Sequence changes in a 63-residue minibinder against a Sel1 repeat family protein from Thiothrix

The target is a Sel1 repeat family protein from Thiothrix; the sequence used may be one domain of it.

Target sequence: MSKFPLLAFLVVFSVSANESPPTSPVPTPTNEIILDLQSEDPYVQNNLGWKYESGNGVPRNDSEAVKWFRKSAEQGNPYGQFNLGWMYENGRGIPHDLTQARQWYQRAATQGLGYAQEAMLRLGQQ

Starting binder sequence, the first baseline: MTEEERERIDRIQAREVRRFLANLPKLTPEERKSQFYNLAGFMVRDGRPAPPTFEEAKRAVFE

Modelled complex:
Amino acid sequence: MSKFPLLAFLVVFSVSANESPPTSPVPTPTNEIILDLQSEDPYVQNNLGWKYESGNGVPRNDSEAVKWFRKSAEQGNPYGQFNLGWMYENGRGIPHDLTQARQWYQRAATQGLGYAQEAMLRLGQQ
Amino acid sequence: MTEEERERIDRIQAREVRRFLANLPKLTPEERKSQFYNLAGFMVRDGRPAPPTFEEAKRAVFE
């Protein structure tokens, strides 16, 4: 008998790709956004950046995404640091700047975030 | 992306998922939700299928 906790986690992710339509009206996204805007939690701030980057509950806005990723990054959230670096690398919502991208990725990589360590390797090959 | 880079990214993702699962007991319900979506965003950028909502993942893990 084998245990596949990781496989079970991945299956759960796969099932969400086929989610049924909502069965009830969705609460106004504005109320959730207003609460997120008031948060000082760096993980909430990073998620708000994701919402602006993807247009989830708000019109898509890369400049707002950068603003929220930066707030998260400055509080030491490695996910926020990575995302800010990614926005610099791709010139999304902020002028393209590989020097800034490397600096933010380095901070996240120093905290052990594997995604940032991989980004540093990729950029070091240029 | 080369196949070798893809395999390395997949291993990084698996490691990050295991770390998140190991940390769950230390987190409040609100922290579990916010940190779940911080990790899930990377999976979307890697071209993977959209992750479940937090409520769906919670049902599968904590049921």

All structures and all effects on binding described here are computed by a structure prediction model; none has been measured.

The first design carries Gln35Phe/Arg45Met/Pro51Asp. It is strongly disfavored by the calculation, and the baseline is kept. In the baseline, the binder's Arg45, in the loop after the second helix, lies against the target's Trp50 and Trp86, forms a salt bridge with Glu53 and hydrogen-bonds to Asn83. Gln35, in the second helix, packs against Tyr43, while Pro51 has no steady contact. The model finds no reliable placement for the new side chains, so their contacts are unknown. Methionine has no charge to offer Glu53, which may be part of the cause, but the three changes cannot be separated.

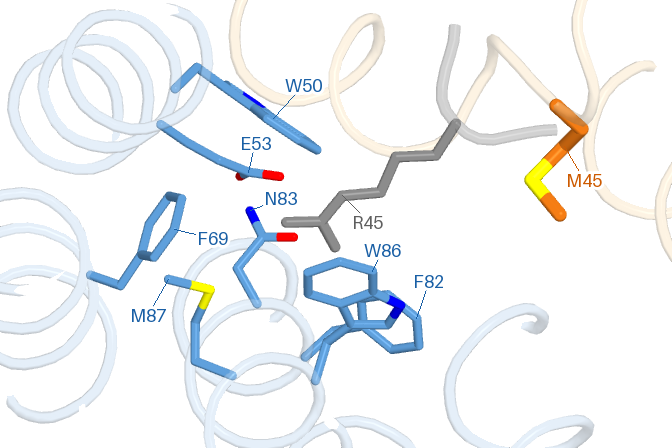
Close-up of Arg45Met, laid onto the baseline pose, with the old side chain in gray, the new one in orange and the target's Trp50, Glu53, Phe69, Phe82, Asn83, Trp86 and Met87 in blue. Each close-up shows one of several predicted models, with close polar atoms joined by dashes; the text follows the consensus of the predictions, so the two can differ.

Gly41Tyr/Arg45Tyr comes next, made on the same baseline. This design is disfavored by the calculation and is not carried forward. Gly41, in the second helix, makes only slight contact with the target's Trp50, whereas Arg45 has the packing, salt bridge and hydrogen bond already described. The variant's pose is again unreliable. Tyrosine could in principle stack on tryptophan, but it is neutral and cannot replace the salt bridge to Glu53; that is a plausible reason, not a demonstrated one, since Gly41 changes too.

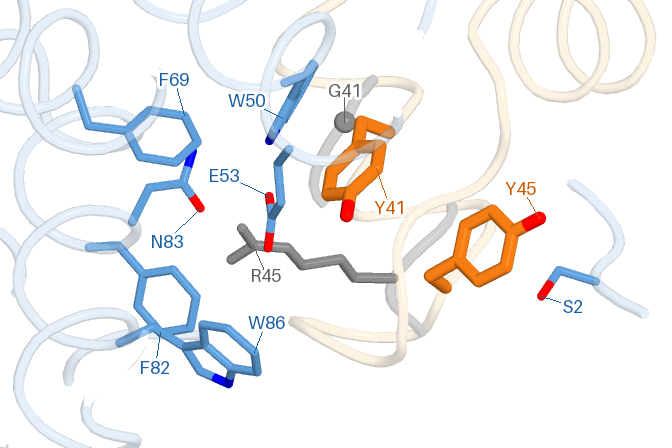
Close-up of Arg45Tyr and Gly41Tyr, with the target's Ser2, Trp50, Glu53, Phe69, Phe82, Asn83 and Trp86.

In the following design, the changes are Glu16Leu/Pro52Phe. The design is expected to reduce affinity, and the baseline stands. Glu16, in the binder's first helix, packs against the target's Tyr115, and its side chain hydrogen-bonds to the backbone of Gly114. Pro52, in the loop before the third helix, packs against Phe13. Neither new residue can be placed with confidence. Leucine's side chain cannot form hydrogen bonds, so the link to Gly114 is probably lost, though the share owed to Pro52Phe is unknown.

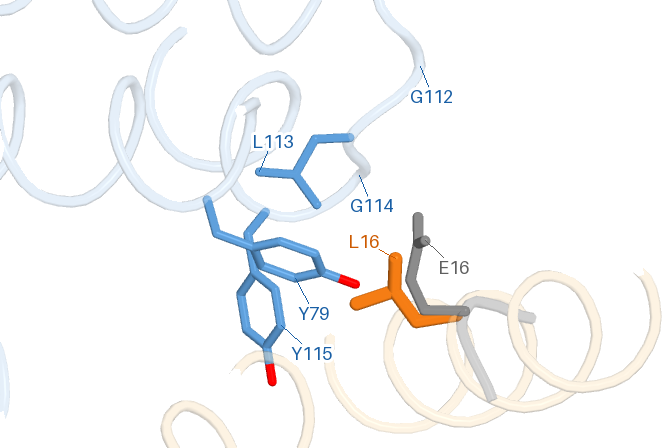
Close-up of Glu16Leu, with the target's Tyr79, Gly112, Leu113, Gly114 and Tyr115.

Ala14Lys/Tyr37Arg/Arg45Glu is tried next. The calculation strongly disfavors it, and none of the changes is kept. Ala14, in the first helix, has no steady contact with the target, and Tyr37, in the second, lightly touches Asn47 and Trp50. Arg45 is the residue with the extensive baseline contacts. No trustworthy pose is available for the variant, but Arg45Glu would set a negative charge near the target's Glu53, where repulsion is likely to replace attraction.

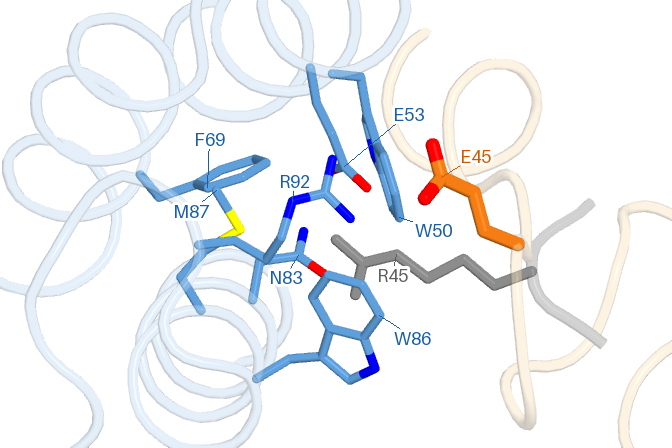
Close-up of Arg45Glu, laid onto the baseline pose, with the target's Trp50, Glu53, Phe69, Asn83, Trp86, Met87 and Arg92.

The next design combines Arg18Gln/Phe36Leu/Leu39Gln. It is computed to be essentially neutral, so the baseline does not change. Arg18, in the first helix, has no steady contact before or after. In the second helix, Phe36 packs against the target's Phe13, and that contact disappears with leucine. Leu39 goes the other way: it only grazes Tyr79, while glutamine packs against it. The pose shifts as well. A contact lost and a contact gained may offset each other, but the design does not show this directly.

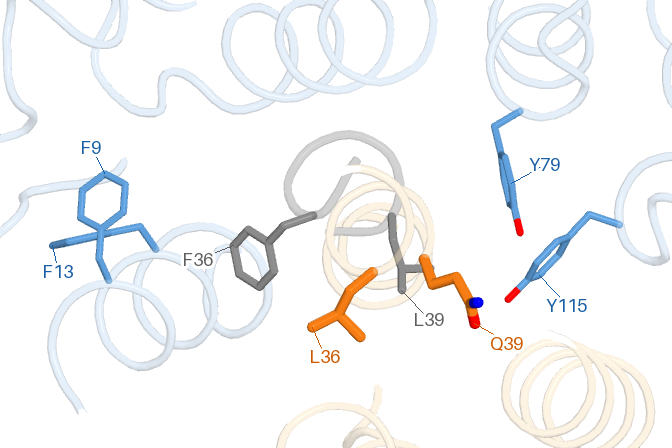
Close-up of Leu39Gln and Phe36Leu, with the target's Phe9, Phe13, Tyr79 and Tyr115.

Ser34Pro/Gln35Glu/Asn38Asp/Glu56Asp follows. This design is strongly disfavored by the calculation, and the baseline is retained. Three of the changes fall on contacting residues of the second helix. Ser34 packs against the target's Tyr43, and its backbone hydrogen-bonds to Asn47; Gln35 also packs against Tyr43. Asn38 packs against Tyr43, Asn46 and Tyr79 and hydrogen-bonds to Asn46, Asn47, Asn77 and the backbone of Tyr43. Glu56, in the third helix, has no steady contact. The new pose is uncertain. Proline is often poorly tolerated inside a helix, which may contribute, but the individual effects remain mixed.

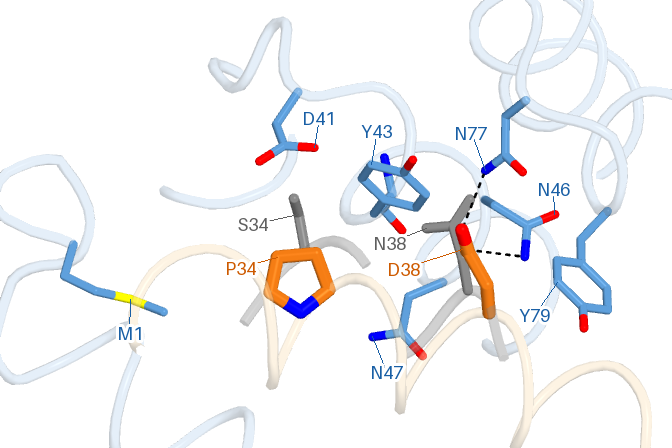
Close-up of Asn38Asp and Ser34Pro, with the target's Met1, Asp41, Tyr43, Asn46, Asn47, Asn77 and Tyr79.

Glu16Asp/Phe36Leu/Arg45His is the next set of changes. It is expected to reduce affinity strongly, and the baseline remains in place. Glu16 and Arg45 have the hydrogen bonds, packing and salt bridge described above, and Phe36 packs against the target's Phe13. The variant's contacts cannot be read because its pose is unreliable. Aspartate keeps the charge of glutamate but is shorter, and histidine is a weaker source of positive charge than arginine; either could matter. Phe36Leu was also present in the neutral design, so it is not an obvious culprit.

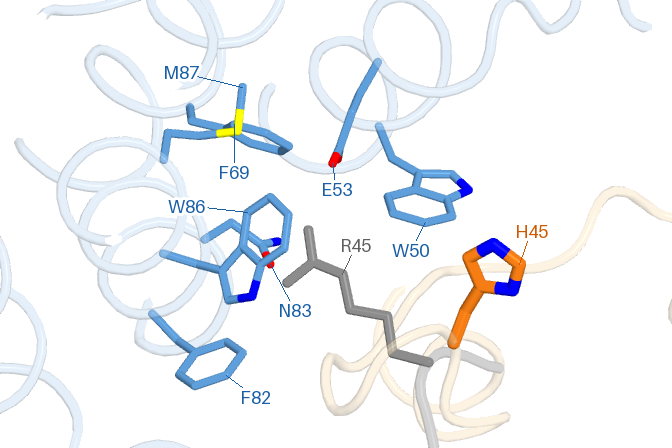
Close-up of Arg45His, with the target's Trp50, Glu53, Phe69, Phe82, Asn83, Trp86 and Met87.

Phe42Ala/Ala60Leu is then made on the starting sequence. This design is favored by the calculation, and both changes pass into the new baseline. Phe42, in the second helix, packs against the target's Tyr79, Phe82 and Tyr115, and the much smaller alanine still touches all of them. Residue 60, in the third helix, has no steady contact before or after. The pose shifts, bringing the binder's Leu39 against Tyr79 and Tyr115 and Arg45 against Phe82. A smaller residue at 42 may allow closer approach, but the two changes are not separated.

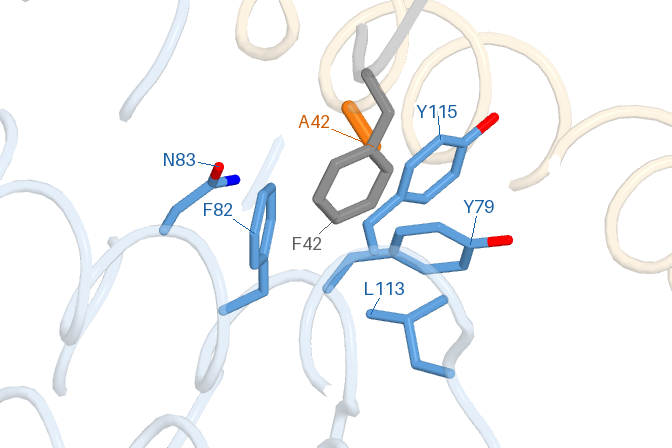
Close-up of Phe42Ala, with the target's Tyr79, Phe82, Asn83, Leu113 and Tyr115.

On this new baseline, the next design has Arg8Gln/Arg18Glu/Arg59Asp/Val61Tyr. The calculation puts it about level with the baseline, which is kept. In the first helix, Arg8 loses its salt bridge with the target's Glu118 and glutamine only grazes that residue; Arg18 gives up packing on Phe4. In the third helix, position 59 stays without steady contact, while Tyr61 gains packing on Phe4 and Phe9. The shifted pose also costs Leu39 its contact with Tyr115 and Ala42 its contact with Phe82, and brings Val44 onto Trp50. New aromatic packing may compensate for the lost charge pairing.

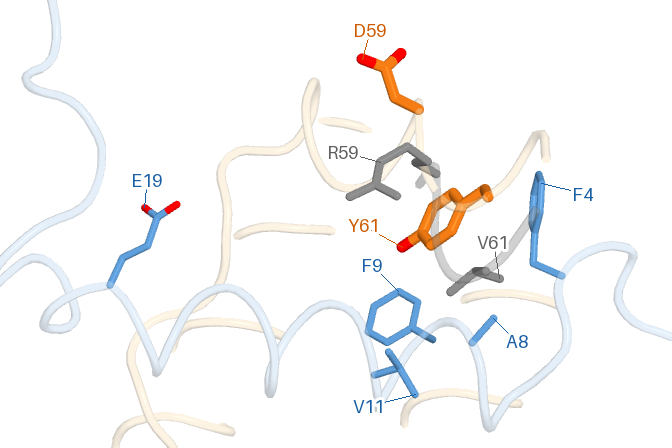
Close-up of Val61Tyr and Arg59Asp, with the target's Phe4, Ala8, Phe9, Val11 and Glu19.

Glu16Leu returns in the next design, now as Glu16Leu/Asp46Ser. The result is strongly disfavored by the calculation, and neither change is adopted. In the current baseline, Glu16 packs against the target's Leu113 and Tyr115 and hydrogen-bonds to the backbone of Gly114; Asp46, in the loop after the second helix, just grazes Tyr115. The model gives no dependable pose for the variant. As before, leucine cannot supply the hydrogen bond, a likely contributor in both designs that carry it, although each has a second change.

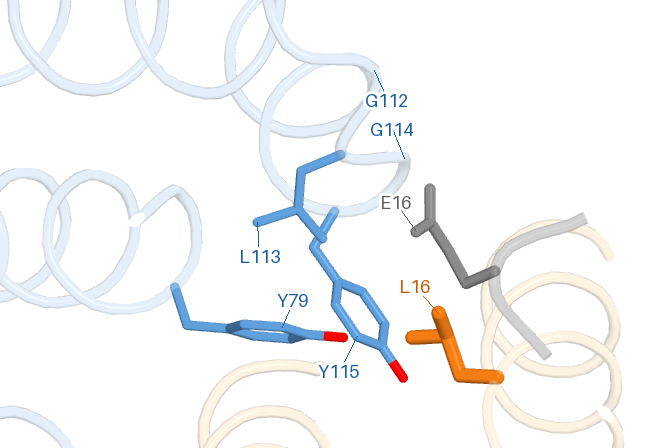
Close-up of Glu16Leu, with the target's Tyr79, Gly112, Leu113, Gly114 and Tyr115.

The next design carries Arg15Gln/Arg19Gln, both in the first helix. It is expected to reduce affinity strongly, and the baseline is unchanged. Arg15 hydrogen-bonds to the target's Gln117, and glutamine there has no steady contact. Arg19 hydrogen-bonds to the backbone of Gly112, and its replacement only brushes that residue. In the shifted pose, Leu24, Phe36 and Pro52 gain packing on Val15, Val12 and Phe9 of the target, while Leu39 loses Tyr79 and Ala42 loses Phe82. Glutamine is shorter than arginine and uncharged, which may explain the lost hydrogen bonds; the added nonpolar packing does not appear to make up for them.

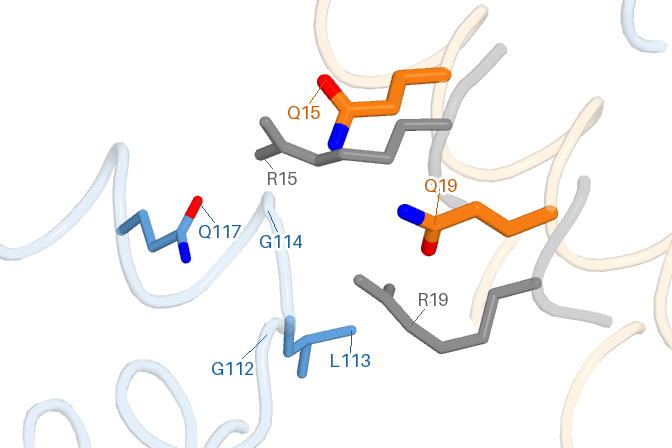
Close-up of Arg15Gln and Arg19Gln, with the target's Gly112, Leu113, Gly114 and Gln117.

Gln13Met/Tyr37Asn/Ala42Asp/Pro51Thr is next. The calculation disfavors this design, and the baseline stays. Met13, in the first helix, packs against the target's Tyr115, where glutamine made light contact with Phe13 and Tyr115. Asn37 grazes Asn47 just as tyrosine did, and position 51 remains without steady contact. Asp42 keeps Phe82 and Tyr115 but loses Tyr79. The pose shift also removes Arg15's hydrogen bond to Gln117, Glu16's packing on Tyr115 and Leu39's packing on Tyr79. A charged aspartate is probably a poor match for this aromatic surface, though its effect is not isolated.

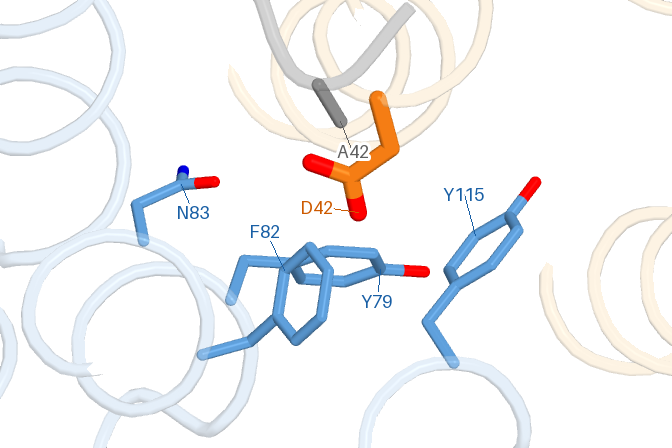
Close-up of Ala42Asp, with the target's Tyr79, Phe82, Asn83 and Tyr115.

The design that follows has Ile9Leu/Ile12Val/Tyr37Glu. It is favored by the calculation, and all three changes enter the baseline. In the first helix, Leu9 packs against the target's Glu118, where isoleucine had no steady contact, and Val12 preserves the packing of Ile12 on Gly114, Tyr115 and Glu118. In the second helix, Glu37 hydrogen-bonds to Asn47, which tyrosine only grazed. Leu39 loses its packing on Tyr79 as the pose shifts. The polar pairing of Glu37 with Asn47 is a plausible source of the predicted gain, but the changes were made together.

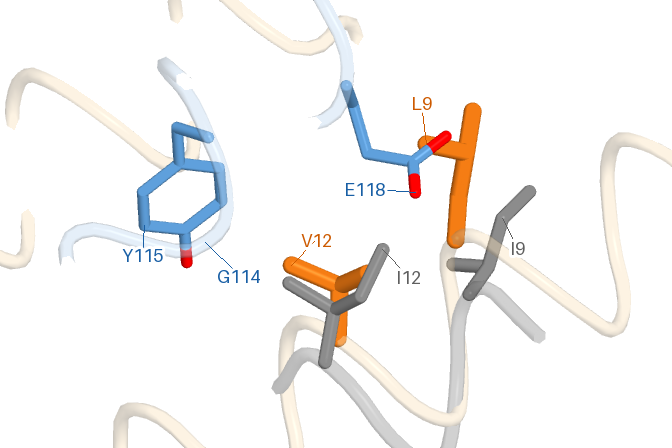
Close-up of Ile12Val and Ile9Leu, with the target's Gly114, Tyr115 and Glu118.

Next comes Arg11Ala/Glu37Tyr/Met43Pro/Leu60Ala, which restores the starting residues at 37 and 60. This design is expected to reduce affinity, so the baseline is kept. Tyr37 loses the hydrogen bond to the target's Asn47. Met43, in the second helix, packs against Phe13, whereas proline only grazes Tyr115. Leu60 packs against the target's Val12, and alanine does not reach it. Position 11 has no steady contact either way. Gln13 gains packing on Tyr115, but Val17, Leu21 and Leu39 lose contacts with Phe13, Phe9 and Tyr115. The loss of nonpolar surface at 60 may contribute, alongside the other changes.

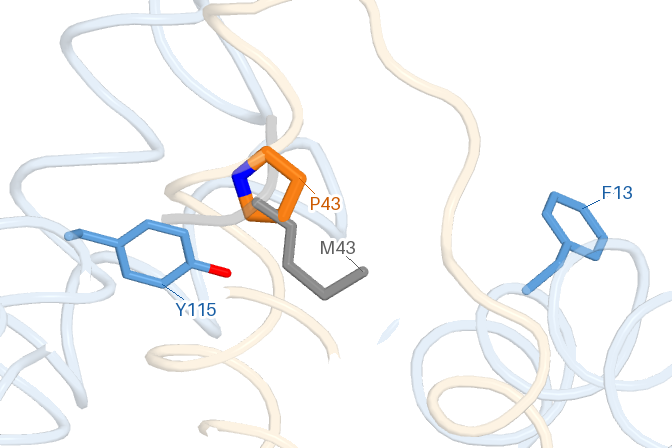
Close-up of Met43Pro, with the target's Phe13 and Tyr115.

Four changes in the second helix follow: Ser34Ile/Gln35Arg/Phe36Tyr/Val44Ser. The design is favored by the calculation and becomes the baseline. Ile34 keeps the packing on the target's Tyr43 and the backbone hydrogen bond to Asn47, and adds packing on Val44. Arg35 still packs against Tyr43. Tyr36 keeps Phe13 but loses Phe9, and Ser44 only grazes Trp50, where valine packed. With the shifted pose, Leu39 exchanges Tyr115 for Tyr79, Met43 leaves Phe13, Val61 packs on Phe13, and Asp46 exchanges packing on Tyr115 for a salt bridge with Arg122. The larger nonpolar side chain at 34 may help, but no single change can be credited.

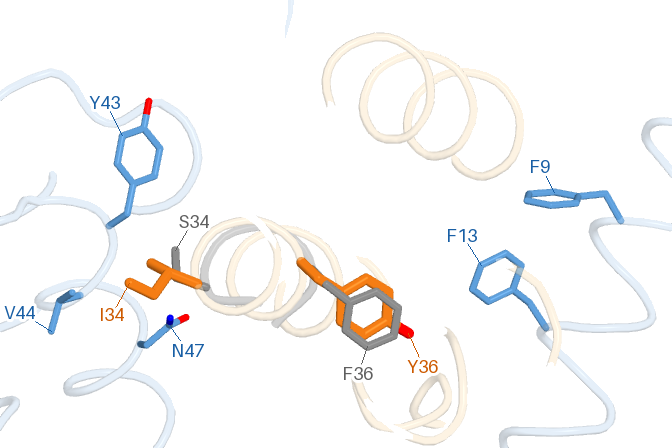
Close-up of Ser34Ile and Phe36Tyr, with the target's Phe9, Phe13, Tyr43, Val44 and Asn47.

The next design tests Gln13Ser/Asp46Pro. It is disfavored by the calculation, and the baseline remains. Ser13 hydrogen-bonds to the target's Tyr115, which glutamine only grazed. Asp46 loses its salt bridge with Arg122, and proline there lightly touches Trp86. Arg15 also loses its hydrogen bond to Gln117. Proline has no charge to pair with Arg122, which probably outweighs the new contact at 13.

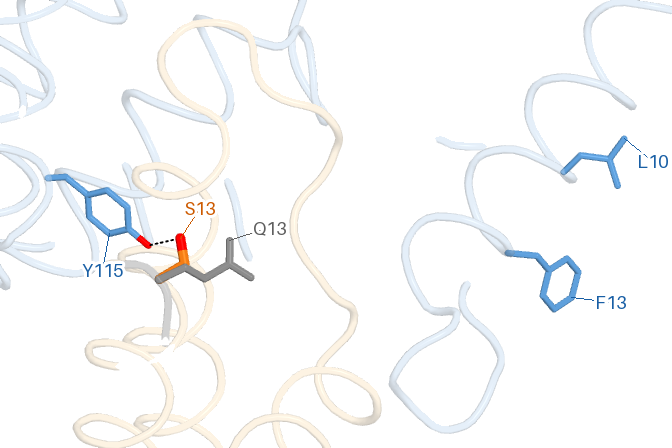
Close-up of Gln13Ser, with the target's Leu10, Phe13 and Tyr115.

Val17Arg/Arg45Leu is made on the same baseline. The calculation strongly disfavors it, and neither change is kept. Val17, in the first helix, lightly touches the target's Phe9, and arginine has no steady contact. Leu45 packs against Asn83 and Trp86, and its backbone hydrogen-bonds to Trp86, but packing on Trp50 and Phe82, the salt bridge with Glu53 and the hydrogen bond to Asn83 are gone. Ala50 moves onto Trp50, while Val61 leaves Phe13. Leucine retains some nonpolar packing but not the charge, the likelier part of the loss.

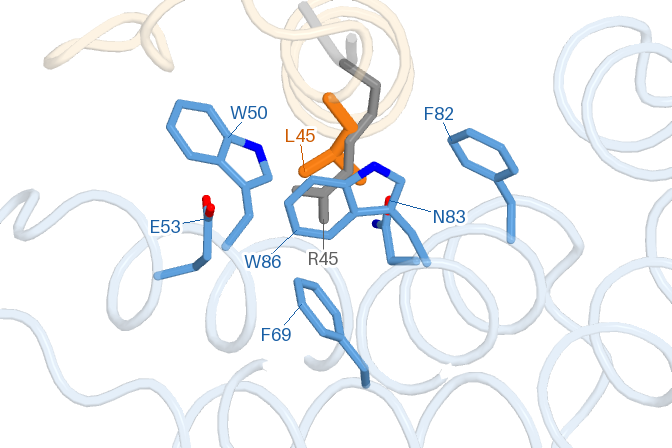
Close-up of Arg45Leu, with the target's Trp50, Glu53, Phe69, Phe82, Asn83 and Trp86.

Glu5Met/Glu37Met/Leu39Gly/Arg45Met is also built on that baseline. It is expected to reduce affinity strongly, and the baseline is unchanged. Glu5 gives up a slight contact with the target's Arg122. Met37 packs against Trp50 but loses the hydrogen bond to Asn47, Gly39 only grazes Tyr79, and Met45 keeps Trp86 alone. The shifted pose also loses the salt bridges of Lys33 with Glu32 and Asp46 with Arg122, and Val61's packing on Phe13. The loss of charged and polar pairings is a reasonable explanation, shared among several changes.

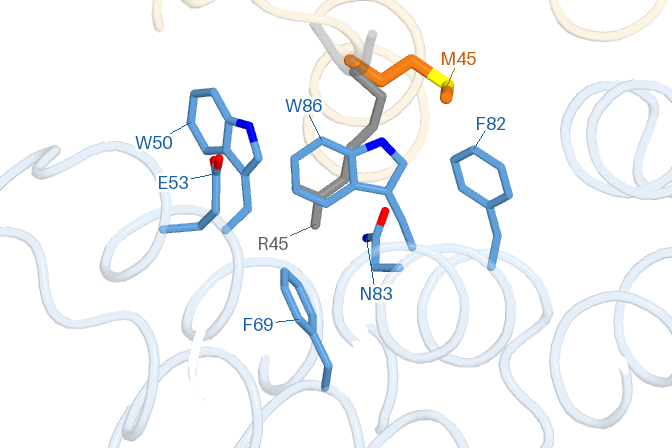
Close-up of Arg45Met, with the target's Trp50, Glu53, Phe69, Phe82, Asn83 and Trp86.

The best design overall is therefore the one that introduced Ser34Ile/Gln35Arg/Phe36Tyr/Val44Ser, on top of Phe42Ala/Ala60Leu and Ile9Leu/Ile12Val/Tyr37Glu. The calculation strongly favors it over the starting sequence, with a confident predicted interface.

Best binder sequence: MTEEERERLDRVQAREVRRFLANLPKLTPEERKIRYENLAGAMSRDGRPAPPTFEEAKRLVFE

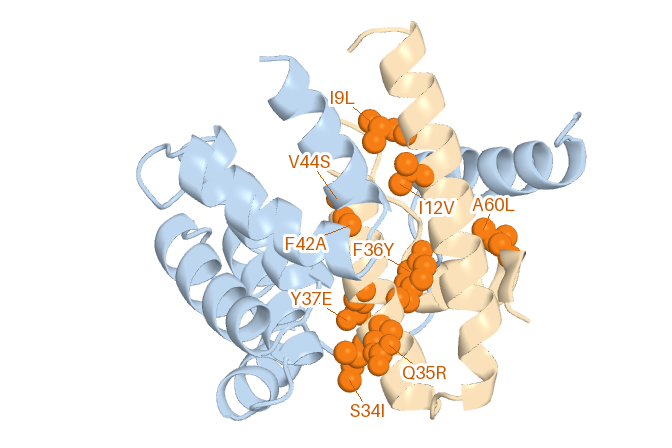
The whole final complex, with the target in pale blue, the binder in pale orange and the side chains that differ from the start as orange spheres.

For this target, the predictions favor a binder that combines nonpolar packing with well-placed charged and polar side chains. Position 45 calls for arginine, set among the target's Trp50, Phe82 and Trp86 and paired with Glu53. Methionine, tyrosine, glutamate, histidine and leucine all appear there only in disfavored designs, though always with other changes. In the first helix, Glu16 should be kept for Gly114 and Tyr115, and Arg15 and Arg19 for Gln117 and the backbone of Gly112; the two arginines were tested only together. Arg8 pairs with Glu118 but seems more replaceable, since a design without it is computed as neutral.

In the second helix, a small nonpolar residue at 42 suits the surface formed by Tyr79, Phe82 and Tyr115, and aspartate there is best avoided. Isoleucine at 34, arginine at 35 and tyrosine at 36 belong to a favored combination facing Tyr43, Val44 and Phe13, while proline at 34 and phenylalanine or glutamate at 35 occur in disfavored ones. Glutamate at 37 suits Asn47. Asn38, with its many polar contacts, is best left alone, although only aspartate was tried. Asp46 is worth keeping for its pairing with Arg122. Nonpolar residues at 9, 12, 60 and 61 support the remaining contacts. Above all, the predictions advise against trading a charged or hydrogen-bonding residue for a merely greasy one where the target offers a polar partner.